A valine on one of the helices of shikimate kinase sits between two acidic residues, with a pair of isoleucines close by. Together with neighbouring threonines and arginines, these form the site approached by a 65-residue helical minibinder. The target enzyme, here from Gammaproteobacteria, phosphorylates shikimate on the route to aromatic amino acids. Every structure and outcome below comes from a prediction model rather than a measurement, and real binding may differ.

The target sequence is: MHGASNIVLIGPMGAGKSVLGRRIATHFGLHFIDTDALIEQRTGTSIPIIFDVEGEAGFRAREKAVIGEVCALHGQVIATGGGAVLDVENQYALKQAGLVVYLRVSLAQQIKRVANDRNRPLMATDDPAARLQQLAQQREPIYQALADLRFTTDDLNAEAASERVIARLAGLPRLQHLIARKDRHA

The starting binder sequence is: MSRREYEDVNELYRLLREVIEKLERGERIDEREYERILRKMASKGPRLYRRFERTLRRVVKRYRP

Folding the sequences together gives this model.
Amino acid sequence: MHGASNIVLIGPMGAGKSVLGRRIATHFGLHFIDTDALIEQRTGTSIPIIFDVEGEAGFRAREKAVIGEVCALHGQVIATGGGAVLDVENQYALKQAGLVVYLRVSLAQQIKRVANDRNRPLMATDDPAARLQQLAQQREPIYQALADLRFTTDDLNAEAASERVIARLAGLPRLQHLIARKDRHA
Amino acid sequence: MSRREYEDVNELYRLLREVIEKLERGERIDEREYERILRKMASKGPRLYRRFERTLRRVVKRYRP
């Protein structure tokens, strides 16, 4: 059986990828990387500013570079931006990097969690709910195709959601080498 | 984008972030500081100047009452 080198989280904005990813990484003694946060760290600015100056294309180029780099690492929980999967090269990199977990959230919950977030460039519109539906229709087939495991976060707080995901991951044969690590120094 | 352009863009992003953080704290950008920022942007060439100056204007306007 081929063991996974990383745990990769995909899914739409509002699915809890960063919060859950950090909790999962802490639980298993893995490192945590959020690719959007890494882009912001490296540029010294926010994603909305990158969109304003370089456009979506400029952001996607930076995203692709970060994904390529991060996917070469081991021992990580990798949280990705909701649109990272649109690029076919990103799809291949993520699939090769590890076990892919699709964190699902219903459109209704997504609207509740993200509709008022004016700091998300793709949400700069008169009708955020319609935009979220459009993004979901475009991206859902891709998330489904990439996923090794699917998990719905609707109606769960962060603690409950992380406990359920952790329990599910702990039982997977592909992850045993990765999550059974011992004798680590801080 | 070349390595030099990439570095120039990132340098201007960090400058802009400093301005935003200052404005978020309720501080003001005086005329001398504003002109220094514009000169720094202009030093990176006219293309970057136009893009970053436009964004700077929007940021400053956003924090006006």

In the starting model, the binder's first helix presents Tyr6, Asn10, Tyr13, Arg17 and Ile20 to the target. Its third helix presents Arg51, Phe52, Thr55 and Arg58, which gather around the target's Asp52 and Val53. Each variant is compared with the current lead, which at the outset is the starting design. All mutations are in the binder.

What happens when Tyr13→Arg is made in the first helix? Predicted binding is much weaker. The tyrosine lies against the target's Thr43, Thr45, Ile49, Ile50, Val53 and Glu54, and hydrogen-bonds to that glutamate. With arginine, the model cannot place the binder reliably. Although arginine could in principle pair with Glu54, a flexible, charged chain is probably a poor substitute for a ring among these largely nonpolar neighbours.

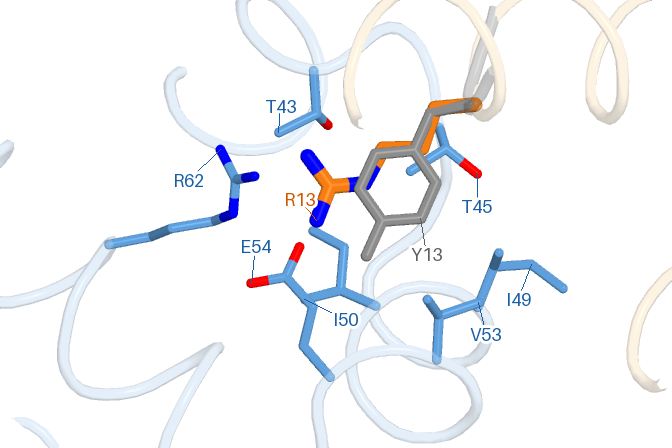
Tyr13→Arg laid onto the earlier design's pose near target Thr43, Ile49, Val53 and Glu54, with the old side chain in gray, the new one in orange and target residues in blue. Each close-up shows one of several predicted models, with close polar atoms joined by dashes; the text goes by what most predictions agree on, which may be fewer bonds.

How does Val9→Glu, one helical turn away, affect the design? It is predicted to be strongly deleterious. The valine only grazes the target's Glu54 and Arg62, yet the variant has no dependable binding pose. A plausible reading is that this cramped edge of the interface suits a small nonpolar group better than a longer polar one, with repulsion from Glu54 as a possible added cost.

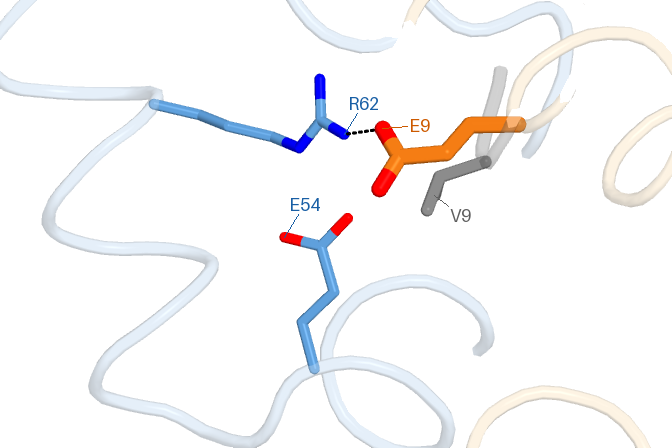
Val9→Glu beside target Glu54 and Arg62.

Further along the same helix, what does Ile20→Trp do? This variant is expected to be a weaker binder. The isoleucine rests against the target's Ile49, a simple pairing of aliphatic side chains. With tryptophan the placement of the binder becomes uncertain, which suggests that the large, rigid indole is hard to accommodate here.

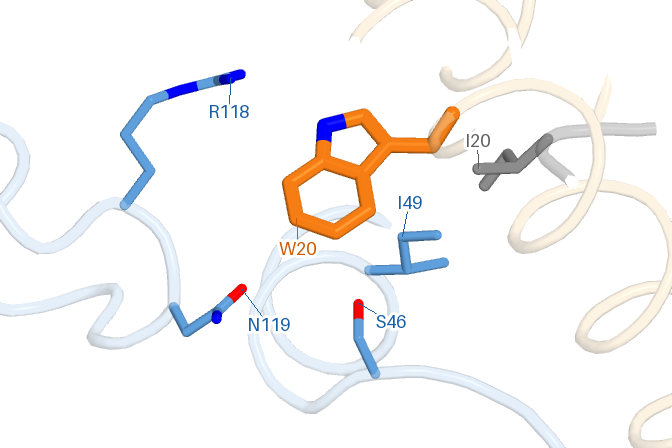
Ile20→Trp with target Ser46, Ile49, Arg118 and Asn119.

How does Thr55→Tyr fare on the third helix? It is inferior by the score. Threonine touches the target's Ile49 and Val53 and hydrogen-bonds to its Asp52. Tyrosine lies against the same residues but makes no such bond. Elsewhere, the binder's Asn10 gains a hydrogen bond to the backbone of target Arg42, without rescuing the variant. The lost bond or the extra bulk could be responsible, and this mutation cannot separate them.

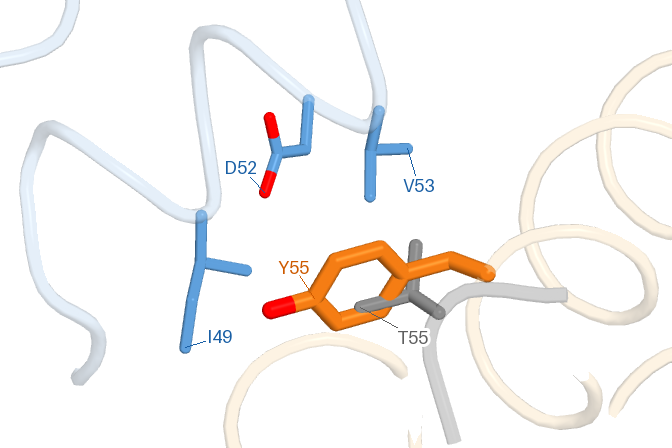
Thr55→Tyr next to target Ile49, Asp52 and Val53.

What is the effect of Tyr13→Thr? By the model, the variant is far less likely to bind, and no convincing complex emerges. Threonine has a hydroxyl, as tyrosine does, but carries it close to the backbone. It is presumably too short either to reach the target's Glu54 or to cover the surface that the ring spans from Thr43 to Val53.

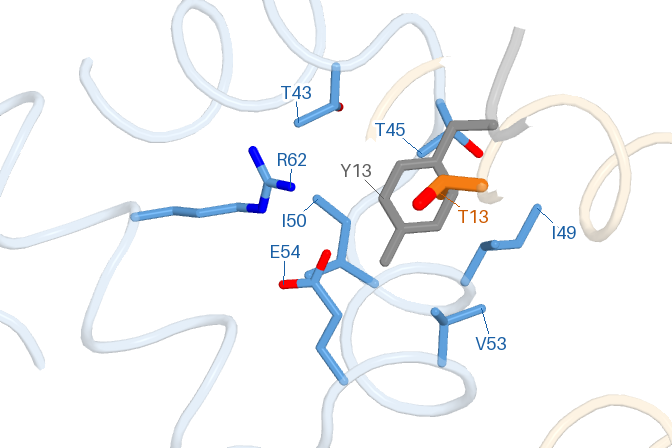
Tyr13→Thr facing target Thr43, Thr45, Ile49, Ile50, Val53 and Glu54.

What comes of Val60→Leu, near the end of the third helix? The mutation is predicted to be beneficial. Neither valine nor leucine makes lasting contact with the target, so the interface contacts do not explain the gain. Leucine generally favours helices more than the β-branched valine does, and it may steady the binder's own fold. This variant becomes the current lead, and Leu60 is carried forward.

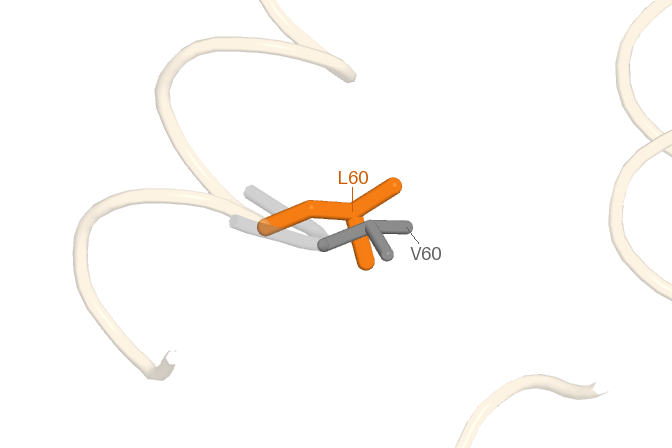
Val60→Leu, with no target residue near enough to be drawn.

On that background, how does Tyr13→Leu perform? Predicted binding is far weaker than for the current lead. The tyrosine's broad contact and its hydrogen bond to target Glu54 give way to a pose the model cannot settle. Leucine should be chemically at ease beside the target's Ile49, Ile50 and Val53, so hydrophobic character alone appears insufficient. It lacks both the flat face and the reach of the ring.

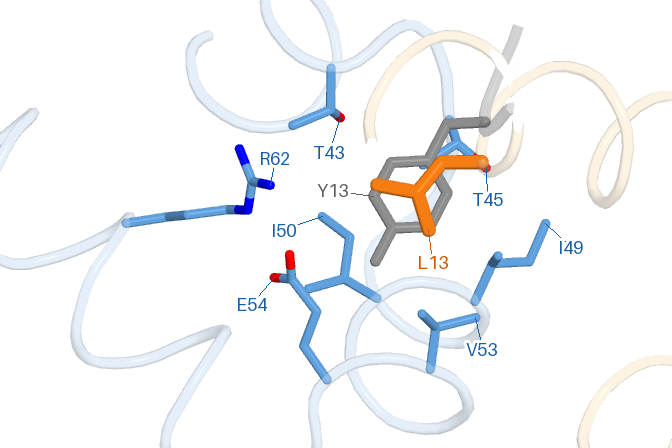
Tyr13→Leu among target Thr43, Ile49, Ile50, Val53 and Glu54.

What does the model make of Asn10→Tyr? It predicts a strongly deleterious effect. Asparagine sits against the target's Thr43 and hydrogen-bonds to its Arg62. Tyrosine keeps neither interaction and merely brushes target Arg42, while the binder's Tyr6 also loses its contact with target Arg62. The compact amide seems to fit a polar spot where a large ring unsettles the neighbouring turn of the helix as well.

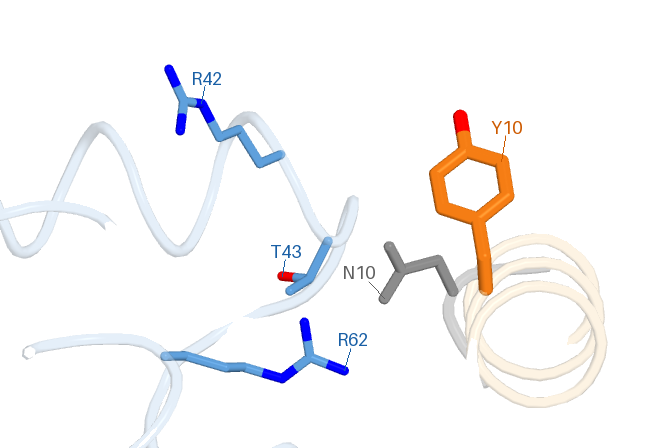
Asn10→Tyr near target Arg42, Thr43 and Arg62.

Where does Tyr13→Phe leave the design? It is expected to be a weaker binder, though the drop is smaller than with arginine, threonine or leucine. Phenylalanine touches the same target residues as tyrosine, but has no hydroxyl to offer Glu54. The contact between binder Tyr6 and target Arg62 disappears too. Since the two side chains differ only by that hydroxyl, the comparison suggests that the ring holds the pose and the hydrogen bond adds to it.

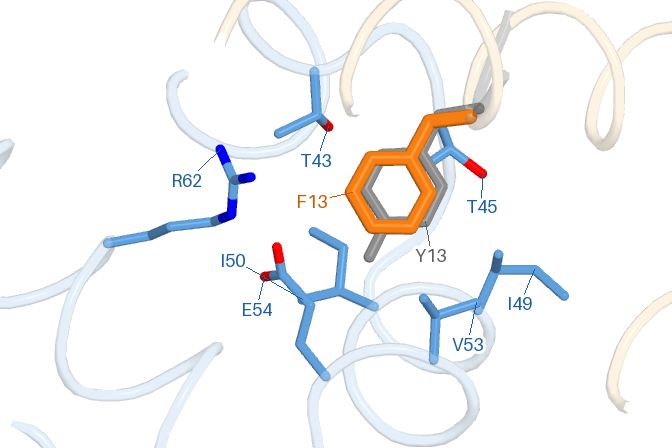
Tyr13→Phe against target Thr43, Thr45, Ile49, Ile50, Val53 and Glu54.

What follows from the charge reversal Arg14→Asp? The variant is inferior by the score. Arginine makes only glancing contact with the target's Arg42, Thr43 and Gly44, and the shorter aspartate has no consistent contact at all. A negative charge might seem attractive near Arg42, but no salt bridge appears. The cost may come from losing those light contacts, or from aspartate's poor tendency to form helices.

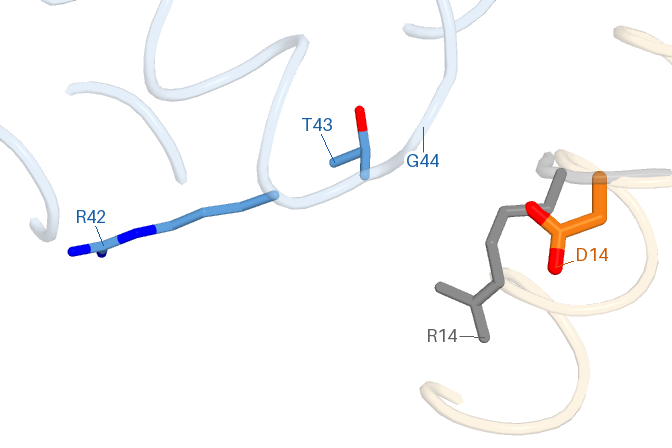
Arg14→Asp beside target Arg42, Thr43 and Gly44.

How does the third helix respond to Arg58→Leu? Binding becomes much less likely, by the model. The arginine lies along the target's Asp52 and forms a salt bridge with it, whereas leucine makes no sustained contact with the target. Being shorter and uncharged, leucine has little to offer a carboxylate, so the loss of this charge pair is the likely cause.

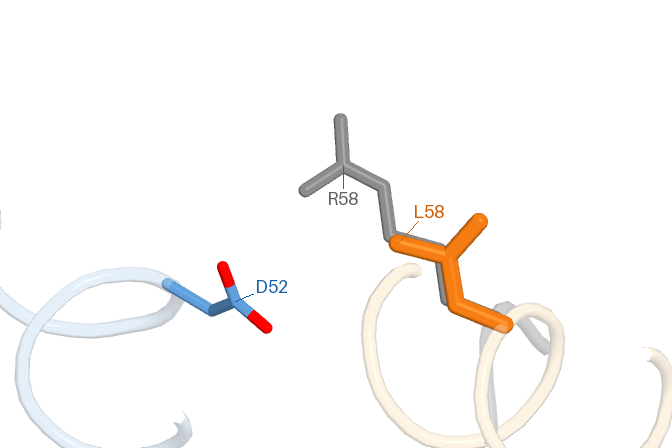
Arg58→Leu opposite target Asp52.

What is the outcome of Tyr13→Lys? The predicted effect is strongly deleterious, and the binder has no well-defined position on the target. Like arginine, lysine offers a positive charge that might complement target Glu54. Its thin, mobile chain, however, probably cannot reproduce the ring's coverage of the threonines, isoleucines and valine nearby.

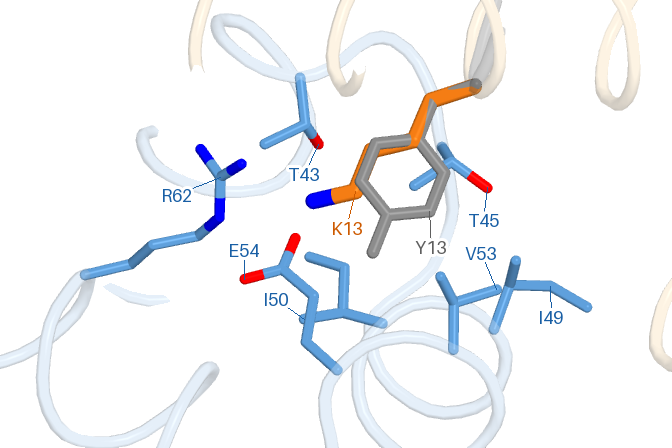
Tyr13→Lys laid onto the earlier design's pose, near target Thr43, Ile49, Val53 and Glu54.

And how does Tyr13→Ile compare with the current lead? It is expected to be a far weaker binder, again without a trustworthy pose. Isoleucine is nonpolar, but it is short and branched, and it cannot hydrogen-bond to target Glu54. Among the replacements for Tyr13, only phenylalanine preserves the docking, which points to aromatic shape as the main requirement.

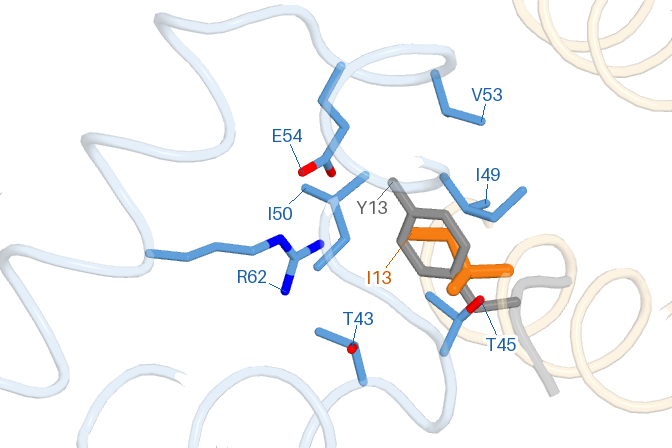
Tyr13→Ile facing target Thr43, Thr45, Ile49, Ile50, Val53 and Glu54.

What does Gly45→Ala do in the binder's loop before the third helix? Predicted binding is much stronger. Neither glycine nor alanine holds a contact with the target, but the interface shifts: the binder's Leu48 now settles against target Val53, while its Thr55 loses the hydrogen bond to target Asp52. Alanine restricts the backbone more than glycine does, so it may hold the loop in a shape that presents Leu48. The Thr55 bond, in turn, looks dispensable in this setting. The variant becomes the current lead, carrying both Ala45 and Leu60.

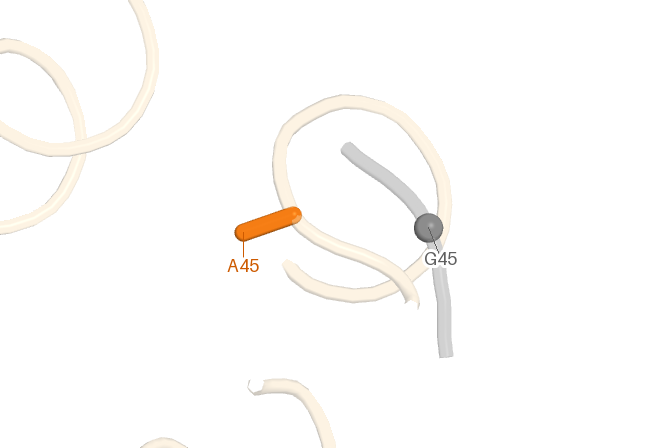
Gly45→Ala with the old binder laid onto the new pose and no target residue near enough to be drawn.

With these in place, what is the effect of Leu16→Val in the first helix? The variant is far inferior by the score. In the current lead, leucine nestles against the target's Ile49, and with valine the model finds no reliable arrangement of the complex. Valine is shorter by a carbon and less suited to helices, so it may fall short of Ile49, disturb the binder's own packing, or both.

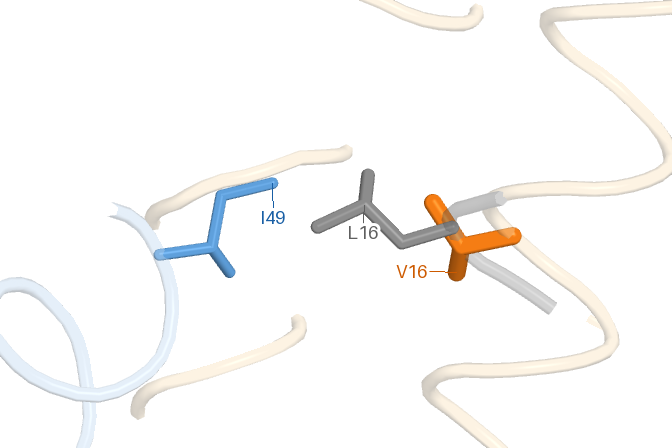
Leu16→Val next to target Ile49.

How does Arg51→Met turn out on the third helix? By the model, it makes binding far less likely. Both arginine and methionine lie against the target's Val53, so the contacts do not account for the drop. Methionine mimics the nonpolar stem of arginine but lacks its charged, hydrogen-bonding tip. That tip may matter near the target's acidic Asp52 and Glu54, and in the starting design this arginine does bond to the backbone of Val53.

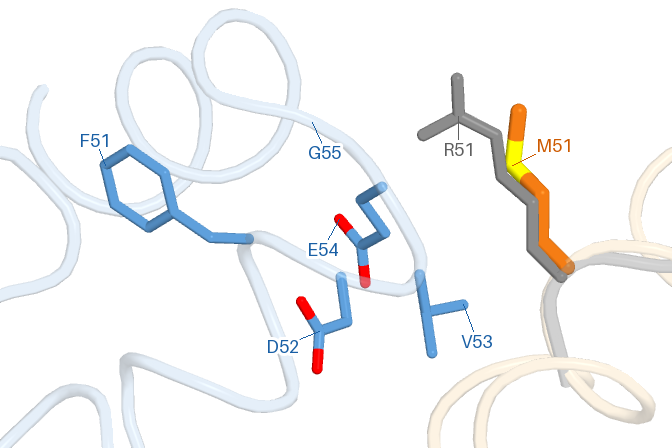
Arg51→Met beside the target stretch from Phe51 to Gly55, including Val53.

What happens with Val9→Gln? This mutation is predicted to be strongly deleterious. Where valine only skims the target's Glu54 and Arg62, glutamine forms a hydrogen bond to that arginine, but the binder's Leu48 loses its contact with target Val53. A new hydrogen bond therefore need not improve a design. Because neutral glutamine and charged glutamate both do badly here, added length or polarity is a likelier explanation than charge alone.

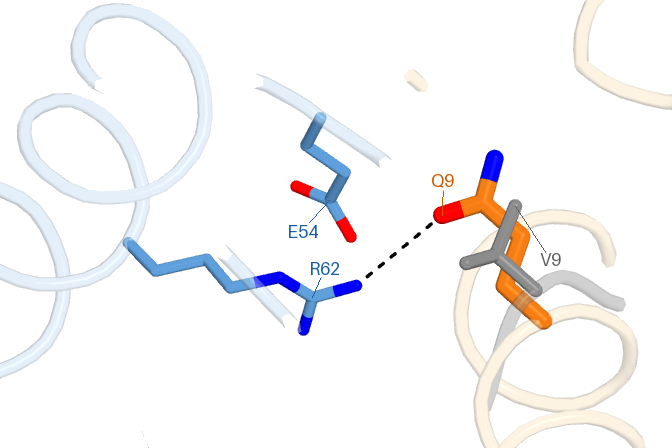
Val9→Gln near target Glu54 and Arg62.

The best design overall combines Val60→Leu and Gly45→Ala. It is far superior to the starting design by the score, and the model is confident in its interface.

Its sequence is: MSRREYEDVNELYRLLREVIEKLERGERIDEREYERILRKMASKAPRLYRRFERTLRRVLKRYRP

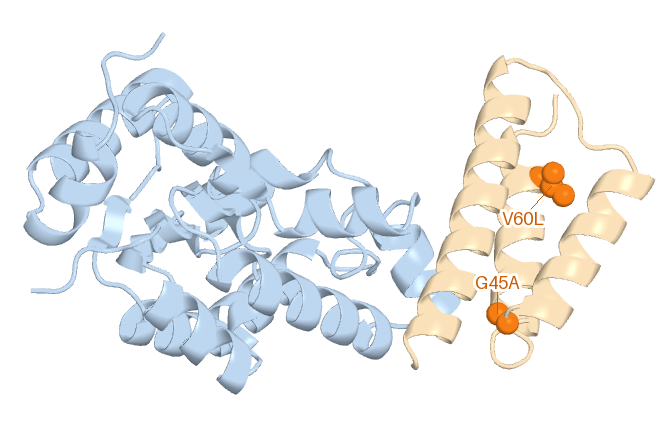
The whole final complex, with the target in pale blue, the binder in pale orange and the side chains that differ from the start, Ala45 and Leu60, as orange spheres.

For this target, the predictions favor a tyrosine at binder position 13, with its ring across the patch around the target's Ile49, Ile50 and Val53 and its hydroxyl bonded to Glu54. Around it they favor nonpolar cover, with the binder's Leu16 on target Ile49 and its Leu48, Phe52, Thr55 and the stem of Arg51 around target Val53. At the polar edge, the binder's Asn10 bonds to target Arg62, and its Tyr6 rests against the same arginine.

The predictions also favor keeping a small nonpolar residue at binder position 9 and arginines at 14, 51 and 58, although the salt bridge from Arg58 to target Asp52 is not a steady feature of the final model. That model also leaves the binder's own Arg62 near the target's Arg118, a like-charge pairing whose cost is untested. The changes to avoid are nonaromatic residues at position 13, large rings at 10, 20 and 55, longer polar chains at 9 and a shorter side chain at 16. Both predicted gains come from residues with no steady contact with the target, alanine at 45 and leucine at 60, which suggests keeping the contact residues and refining the scaffold that presents them.